The target is an archaeal RelE/ParE family toxin of a type II toxin-antitoxin system, possibly a single domain of it: MTFTVTLASQPRKFIKKLSEPNLARVFKKLDALSSNPLPKGAKIVEGRREKTYRVRAGDIRILYTVFWEEKVVLISIIDRRPTAYR

The starting binder is a nanobody of 126 residues: QVQLQESGGGLVAAGGSLRLSCAASGNVDSILITGWYRQAPGKERELVASINVEDVTFYADSVKGRFTISRDNAKNTVYLAMASLKPEDTAVYYCAARVLIPIGPDGWVRNPNPYWGQGTQVTVSS

Backbone model:
Amino acid sequence: MTFTVTLASQPRKFIKKLSEPNLARVFKKLDALSSNPLPKGAKIVEGRREKTYRVRAGDIRILYTVFWEEKVVLISIIDRRPTAYR
Amino acid sequence: QVQLQESGGGLVAAGGSLRLSCAASGNVDSILITGWYRQAPGKERELVASINVEDVTFYADSVKGRFTISRDNAKNTVYLAMASLKPEDTAVYYCAARVLIPIGPDGWVRNPNPYWGQGTQVTVSS
């Protein structure tokens, strides 16, 4: 089963600022979601109106919703946790 | 669709210089990042350098200080300036681009595979 991975505005803006190797790491994770939107390590994010999952690419987290009938994974947030030395 | 055309390869003596060009055509506004990769005989293809739409660059350790990637937006062309060339730099050099494709006012899909050029041979003689 193959899903189309789509990006909302915030993830698009975030990805445009990335360079290698972080961009490749994110894309590899998105490719994996295209094949299996519920991989091992995916976690449910509580308190969201729509069922939202989270996976990580290193220190980058990726939040998404799965539209099973349409075979779409919508990436709603991509961000990085700040380091102690911002 | 995006098409990529490499040029500028050739035979050069060790210590010499070359500049590779990667001209993009088609839906060039969709390009997120352009990279140069190389593949020597019997080896895996490796990333050499990349430049994103905000001019953030990356260089492999093996080429830092010798290679420079740059972009000319007016010509939709990305360059790889290669200096102090070594026989170990001998390879086919490929240009590749990752794109984001709009699917509505606030939605984008990525192409899971990069677009690749056909490659240009760089040979550095002793």

The site combines a strand of the toxin, from Thr4 to Leu7, with a largely helical stretch from Ser9 to Asp31. The nanobody's CDR3 lies along the strand and reaches target Phe27, Leu30 and Asp31. CDR2 meets target Lys16 to Pro21, and CDR1 rests against target Leu23 and its neighbours. Numbering is sequential along each chain and follows no antibody scheme.

Nothing here is measured in a laboratory: every structure and every outcome is a computed prediction. Each step mutates the template, meaning the best design so far, and is compared with it.

## Step 1: F58Y+R110L

Swapped into the starting design, F58Y+R110L is predicted to boost binding. In CDR2, Tyr58 covers target Glu20 and Pro21 just as phenylalanine does. In CDR3, Leu110 gives up arginine's salt bridge with target Asp31, keeps the packing on target Phe27 and Leu30, and forms a backbone hydrogen bond with target Val5. Binder Asp106 also gains a hydrogen bond to target Ser9. Leucine plausibly suits the nonpolar patch, though the two mutations cannot be separated. Both enter the template.

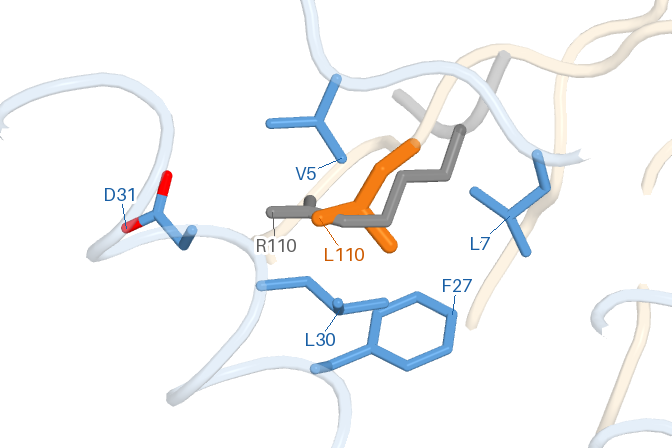
R110L beside target Val5, Phe27, Leu30 and Asp31, with the old side chain in gray, the new one in orange and target residues in blue. In every panel, a dashed line is a polar contact in that particular model; the text goes by what most predictions agree on, which may be fewer bonds.

## Step 2: I103V+P112G

In the model, I103V+P112G destabilizes the complex. Position 103 in CDR3 only grazes target Thr6 with either side chain. Pro112 rests on target Asp31, which glycine hardly reaches, and CDR1 loses some packing too. Replacing a rigid proline with glycine may loosen CDR3. The template stays.

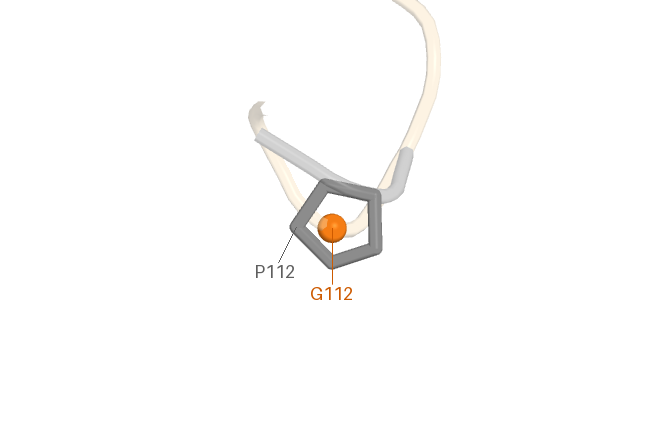
P112G, with the old binder laid onto the new pose and no target residue close enough to draw.

## Step 3: L32I+W108L

The predicted affinity of L32I+W108L sinks below the template's. In CDR1, Ile32 keeps target Leu23 and Phe27 but loses Ile15 and Lys16. In CDR3, Trp108 spreads over target Leu7, Ala8, Ser9 and Arg12 and makes a backbone hydrogen bond with Leu7. Leucine retains only the packing on Leu7 and Arg12. Either loss of coverage could be responsible, and neither mutation is kept.

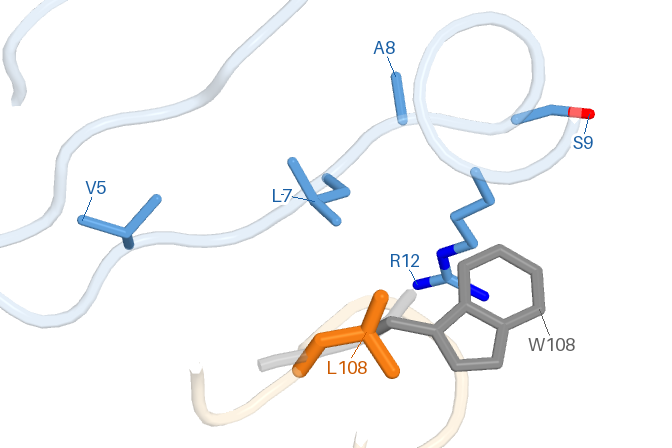
W108L beside target Leu7, Ala8, Ser9 and Arg12.

## Step 4: L100V+D106N

Introducing L100V+D106N into CDR3 impairs modelled binding. Leu100 touches target Ile15, whereas the shorter valine finds no steady partner. Asn106 trades aspartate's hydrogen bond to target Ser9 for one to target Arg12 that involves the backbone. Lost nonpolar reach is a plausible cause, and the pair is set aside.

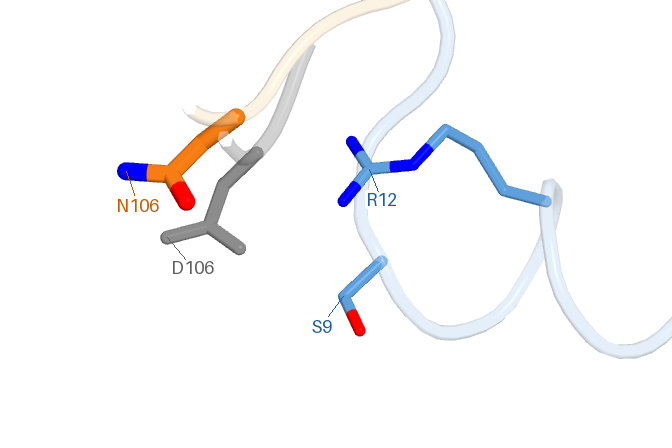
D106N beside target Ser9 and Arg12.

## Step 5: L110P

L110P is predicted to stabilize the complex. Proline has no amide hydrogen to donate, and the backbone hydrogen bond with target Val5 disappears. The ring instead packs on Val5, keeping target Phe27 but leaving Leu30, while binder Glu54 gains contact with target Lys17. The contacts alone do not explain the gain; a stiffer CDR3 may contribute. Pro110 joins the template.

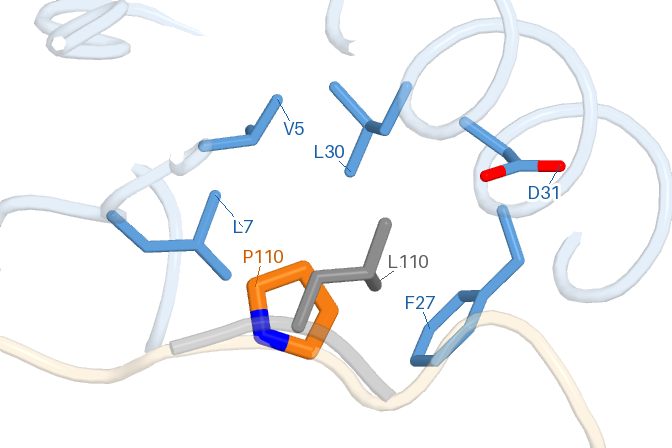
L110P beside target Val5, Phe27 and Leu30.

## Step 6: T57S+R98K

The expected affinity of T57S+R98K stays about level with the template's. Position 57 in CDR2 only brushes target Ser19, before and after. In this template, Arg98 of CDR3 forms a salt bridge with target Glu20 and lies across target Leu23, Ala24 and Phe27. Lysine preserves all of this except the Ala24 contact, presumably because it also carries a positive charge on a long aliphatic stem. The template is unchanged.

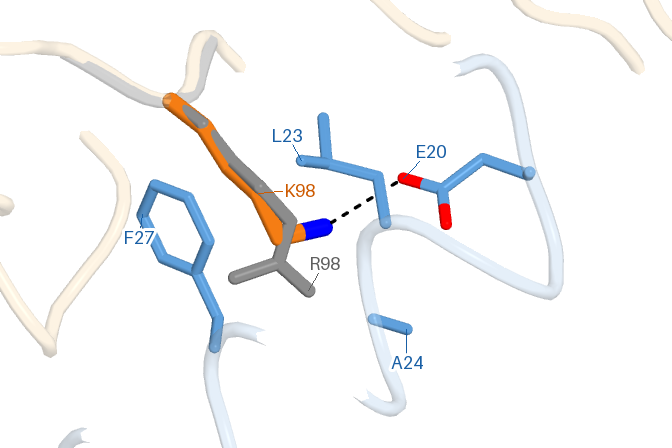
R98K beside target Glu20, Leu23, Ala24 and Phe27.

## Step 7: E54Q+W108E

Placed in the template, E54Q+W108E is computed to weaken binding. Gln54 in CDR2 touches target Lys17 as glutamate does. Glu108 keeps the backbone bond with target Leu7 and adds a hydrogen bond to target Thr6 and a salt bridge with target Arg12, but no longer packs on Leu7, Ala8 or Ser9. An exposed ion pair may be poor compensation for a broad aromatic ring. Both mutations are dropped.

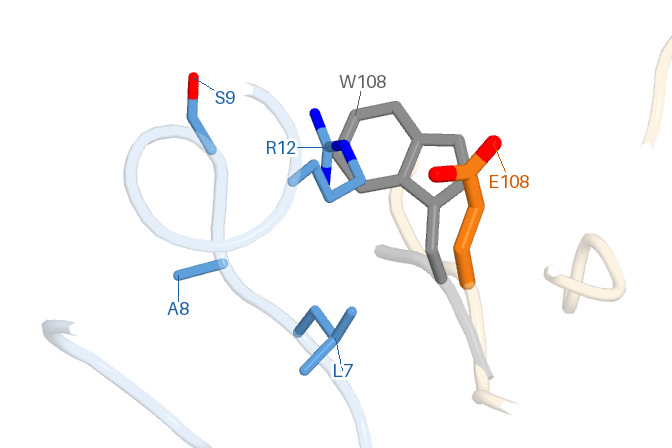
W108E beside target Leu7, Ala8, Ser9 and Arg12.

## Step 8: I33V

I33V destabilizes the predicted complex. Ile33 in CDR1 touches target Ser19, Glu20 and Leu23, and valine, one carbon smaller, loses Ser19. Binder Ser50 gains a hydrogen bond to that serine and binder Asn52 packs on target Leu18, apparently without making up the difference in this template. Isoleucine remains.

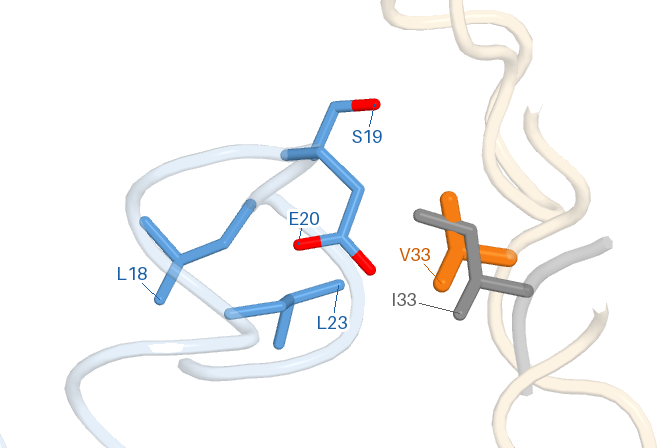
I33V beside target Ser19, Glu20 and Leu23.

## Step 9: G107T+P110L

The predicted affinity of G107T+P110L rises above the template's. Gly107 in CDR3 scarcely meets the target strand, whereas threonine packs on target Thr6, and binder Val109 now reaches target Thr4. Leu110 restores the backbone bond with target Val5 and covers Val5, Phe27, Leu30 and Asp31.

This variant differs from the step 1 design only at position 107 and ranks above it, so threonine helps when leucine is at 110. Its β-branched side chain may favor an extended backbone alongside the target strand. Both mutations are carried forward.

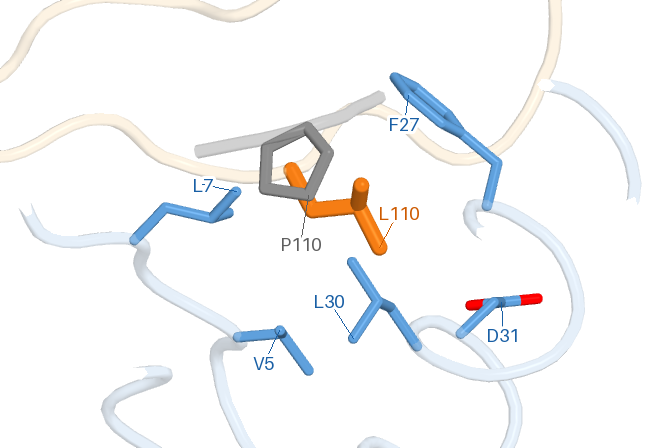
P110L beside target Val5, Phe27, Leu30 and Asp31.

## Step 10: L100S+T107V

Swapped into the new template, L100S+T107V sharply impairs predicted binding. Leu100 now packs on target Leu7 and Arg12, and serine replaces that packing with a hydrogen bond to Arg12. Val107 still touches target Thr6, but binder Leu32, Arg98 and Leu110 each shed a contact. The loss of nonpolar bulk at 100 is the likelier cause, although threonine's hydroxyl may also matter. Neither mutation is retained.

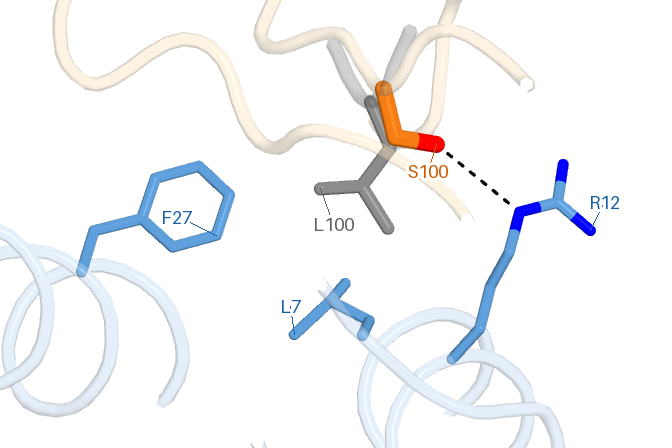
L100S beside target Leu7, Arg12 and Phe27.

## Step 11: N111W+P112F

N111W+P112F greatly destabilizes the modelled complex. Position 111 in CDR3 remains at the fringe of target Phe27. Phe112 extends proline's contact with target Asp31 to Val5, Leu30 and Ser34, while binder Leu110 loses Asp31. The added contacts do not account for the result. Two bulky rings, together with the loss of proline, may distort the loop. The template stands.

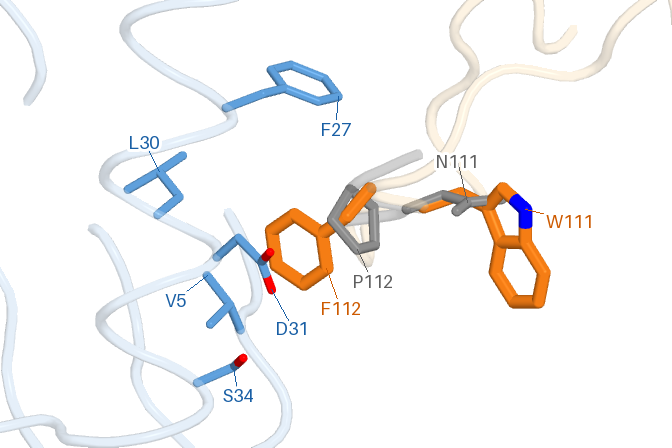
N111W+P112F beside target Val5, Phe27, Leu30, Asp31 and Ser34.

## Step 12: I33V+D106N

The computed affinity of I33V+D106N is about level with the template's. Val33 again loses target Ser19, and Asn106 keeps the hydrogen bond to target Ser9, so that bond does not seem to need a charge. The cost of I33V seen in step 8 evidently depends on the template or is offset by D106N. The pair is not adopted.

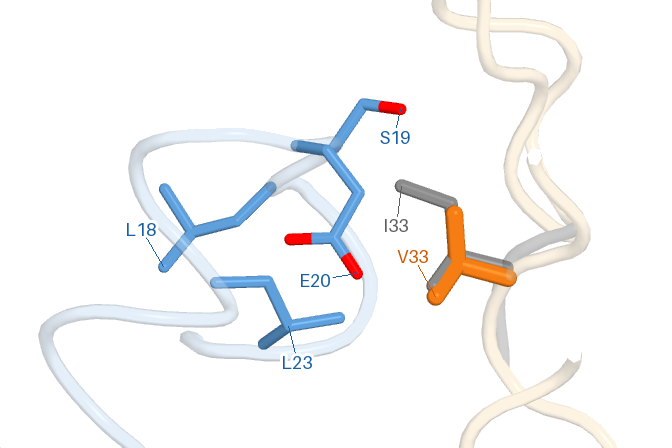
I33V beside target Ser19, Glu20 and Leu23.

## Step 13: E54R+V99T

Introducing E54R+V99T makes little difference to predicted binding. Glu54 rests on target Lys17, whereas arginine lies against target Lys16, bringing two positive charges close. Position 99 in CDR3 only skims target Phe27 either way. Tolerance of a charge reversal suggests that position 54 sits at a solvent-exposed rim. The template does not change.

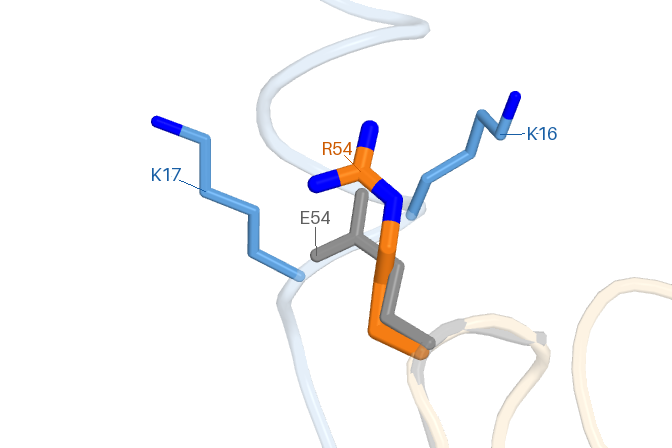
E54R beside target Lys16 and Lys17.

## Step 14: R98I+W108V

R98I+W108V is predicted to destabilize the complex severely. Ile98 keeps only target Phe27, losing the salt bridge with Glu20 and the packing on Leu23 and Ala24. Val108 holds the backbone bond with target Leu7 and touches Leu7 and Arg12, but uncovers Ala8 and Ser9. Binder Leu100 loses its packing as well. Both replacements seem too short for their surfaces, and both are discarded.

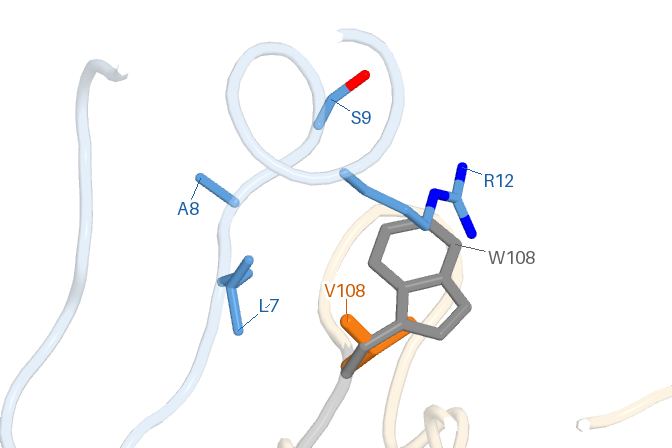
W108V beside target Leu7, Ala8, Ser9 and Arg12.

## Step 15: L32K+D106M

The expected affinity of L32K+D106M sinks far below the template's. In the template, Leu32 packs on target Phe27 and Asp106 hydrogen bonds to target Ser9. The variant cannot be placed reliably, so its contacts are unknown. A charge beside a nonpolar patch, or the loss of a polar partner for the serine, could be the cause. The template is kept.

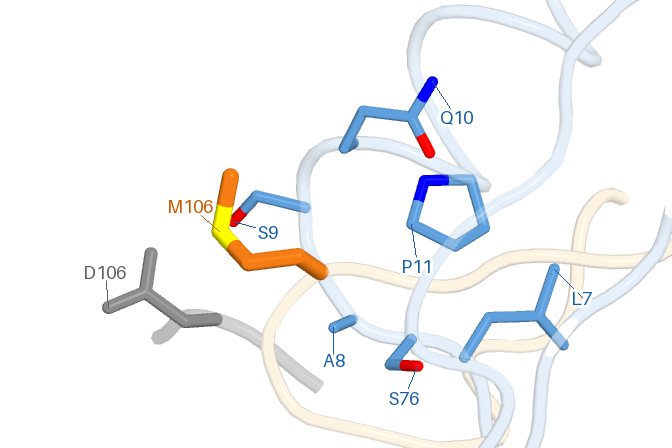
D106M, with the variant laid onto the earlier design's pose, near target Leu7, Ala8, Ser9, Gln10 and Pro11.

## Step 16: E54Y+R98V

Placed in the template, E54Y+R98V strongly impairs modelled binding. Again no trustworthy arrangement of the two proteins emerges. The mutations replace Glu54, which touches target Lys17, and Arg98, whose salt bridge with target Glu20 valine cannot make. Steps 13 and 14 point toward position 98, without clearing the tyrosine. Neither is carried forward.

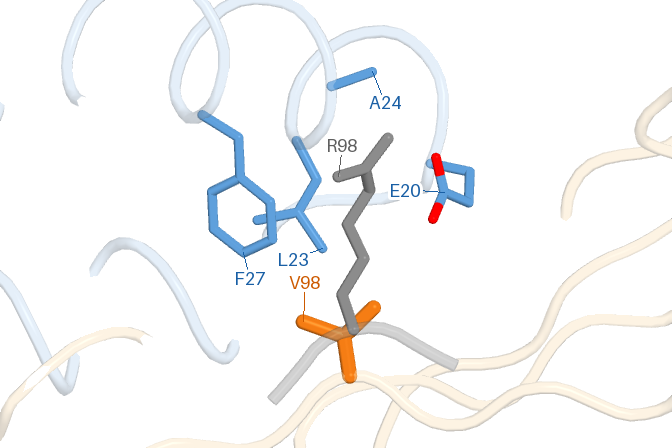
R98V near target Glu20, Leu23, Ala24 and Phe27.

## Step 17: R98K+D106L

R98K+D106L destabilizes the computed complex. Lys98 keeps the salt bridge with target Glu20 but now packs only on Phe27. Leu106 loses the hydrogen bond to target Ser9 and makes only glancing contact, and binder Thr107 leaves target Thr6. Since lysine is tolerated in step 6, position 106 is the likelier cause, though the templates differ. The pair is set aside.

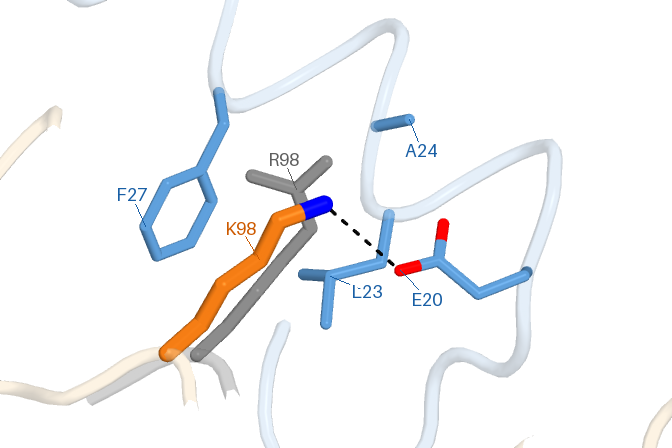
R98K beside target Glu20, Leu23, Ala24 and Phe27.

## Step 18: T57L

The predicted affinity of T57L stays about level with the template's. Threonine only grazes target Ser19, and leucine has no lasting contact. Binder Tyr37 in the framework gains a hydrogen bond to target Glu20, with no evident benefit. Position 57 appears to contribute little, and threonine stays.

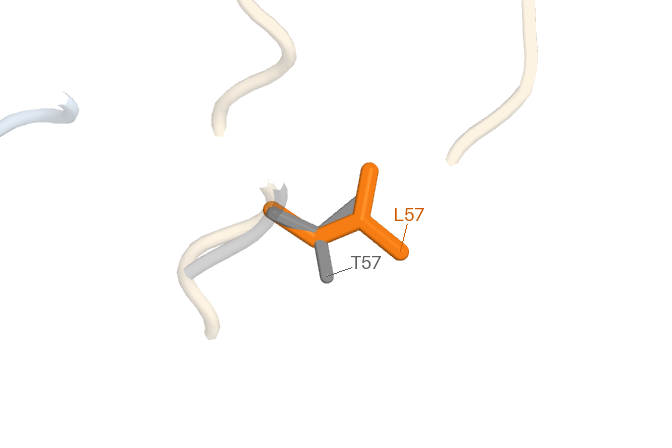
T57L, with no target residue close enough to draw.

## Step 19: L100H+N111Q

Swapped into the template, L100H+N111Q greatly weakens predicted binding. His100 packs on target Arg12 and hydrogen bonds to it, but loses target Leu7. Gln111 gives up asparagine's faint contact with target Phe27, and binder Arg98 and Leu110 lose some packing. As in step 10, a polar residue at 100 seems a poor substitute for leucine, although the change at 111 may share responsibility. The template is retained.

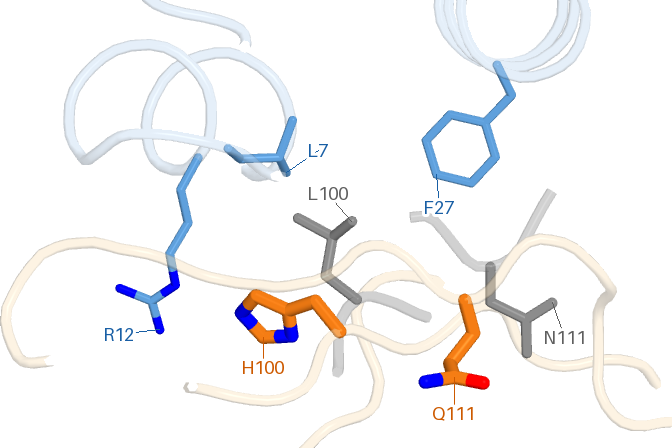
L100H+N111Q beside target Leu7, Arg12 and Phe27.

## The final design

The best design is the template from step 9, which carries F58Y+G107T+R110L. It has a confidently modelled interface and is predicted to bind far better than the start.

Its sequence is: QVQLQESGGGLVAAGGSLRLSCAASGNVDSILITGWYRQAPGKERELVASINVEDVTYYADSVKGRFTISRDNAKNTVYLAMASLKPEDTAVYYCAARVLIPIGPDTWVLNPNPYWGQGTQVTVSS

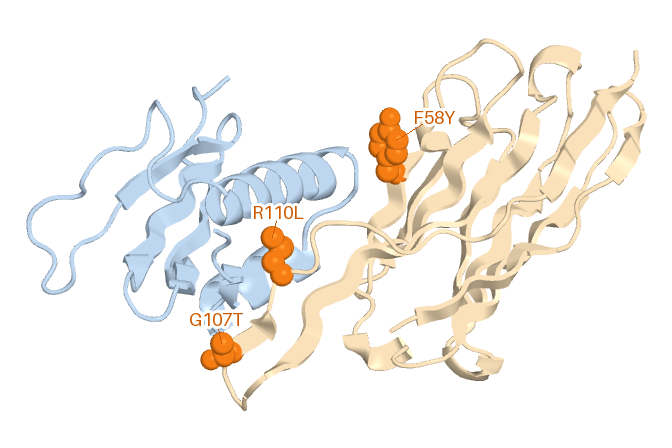
The final complex, with the target in pale blue, the binder in pale orange and the side chains that differ from the start as orange spheres.

## What the target asks of a binder

The predictions favor a CDR3 that runs along the toxin's strand, with backbone hydrogen bonds from binder Trp108 to target Leu7 and from binder Leu110 to target Val5. Threonine at 107 packs on target Thr6. Position 110 suits a nonpolar residue facing target Val5 and Phe27, either leucine or proline, the latter doing without the backbone bond.

Other preferences are inferred mostly from paired mutations. Binder position 108 favors a broad aromatic ring over target Ala8, Ser9 and Arg12, and 100 favors leucine against target Leu7 and Arg12. Position 98 suits a long, positive side chain that crosses target Phe27 and pairs with Glu20. Position 106 suits a small hydrogen-bonding partner for target Ser9, and proline is best kept at 112.

In CDR1, the predictions favor Leu32 against target Phe27 and, less firmly, Ile33 against target Leu23. In CDR2, Asn52 hydrogen bonds to the target backbone from Lys16 to Leu18 and Tyr58 covers target Glu20 and Pro21, though neither is tested alone. Position 57 tolerates change, and 54 accepts either charge.

The changes to avoid, on these predictions, are short nonpolar side chains at 98, smaller ones at 108, polar ones at 100, a charge at 32 and bulky rings at 111 and 112 together. Trading nonpolar packing at 100 or 108 for a hydrogen bond or salt bridge to target Arg12 lowers predicted binding in every variant that does so.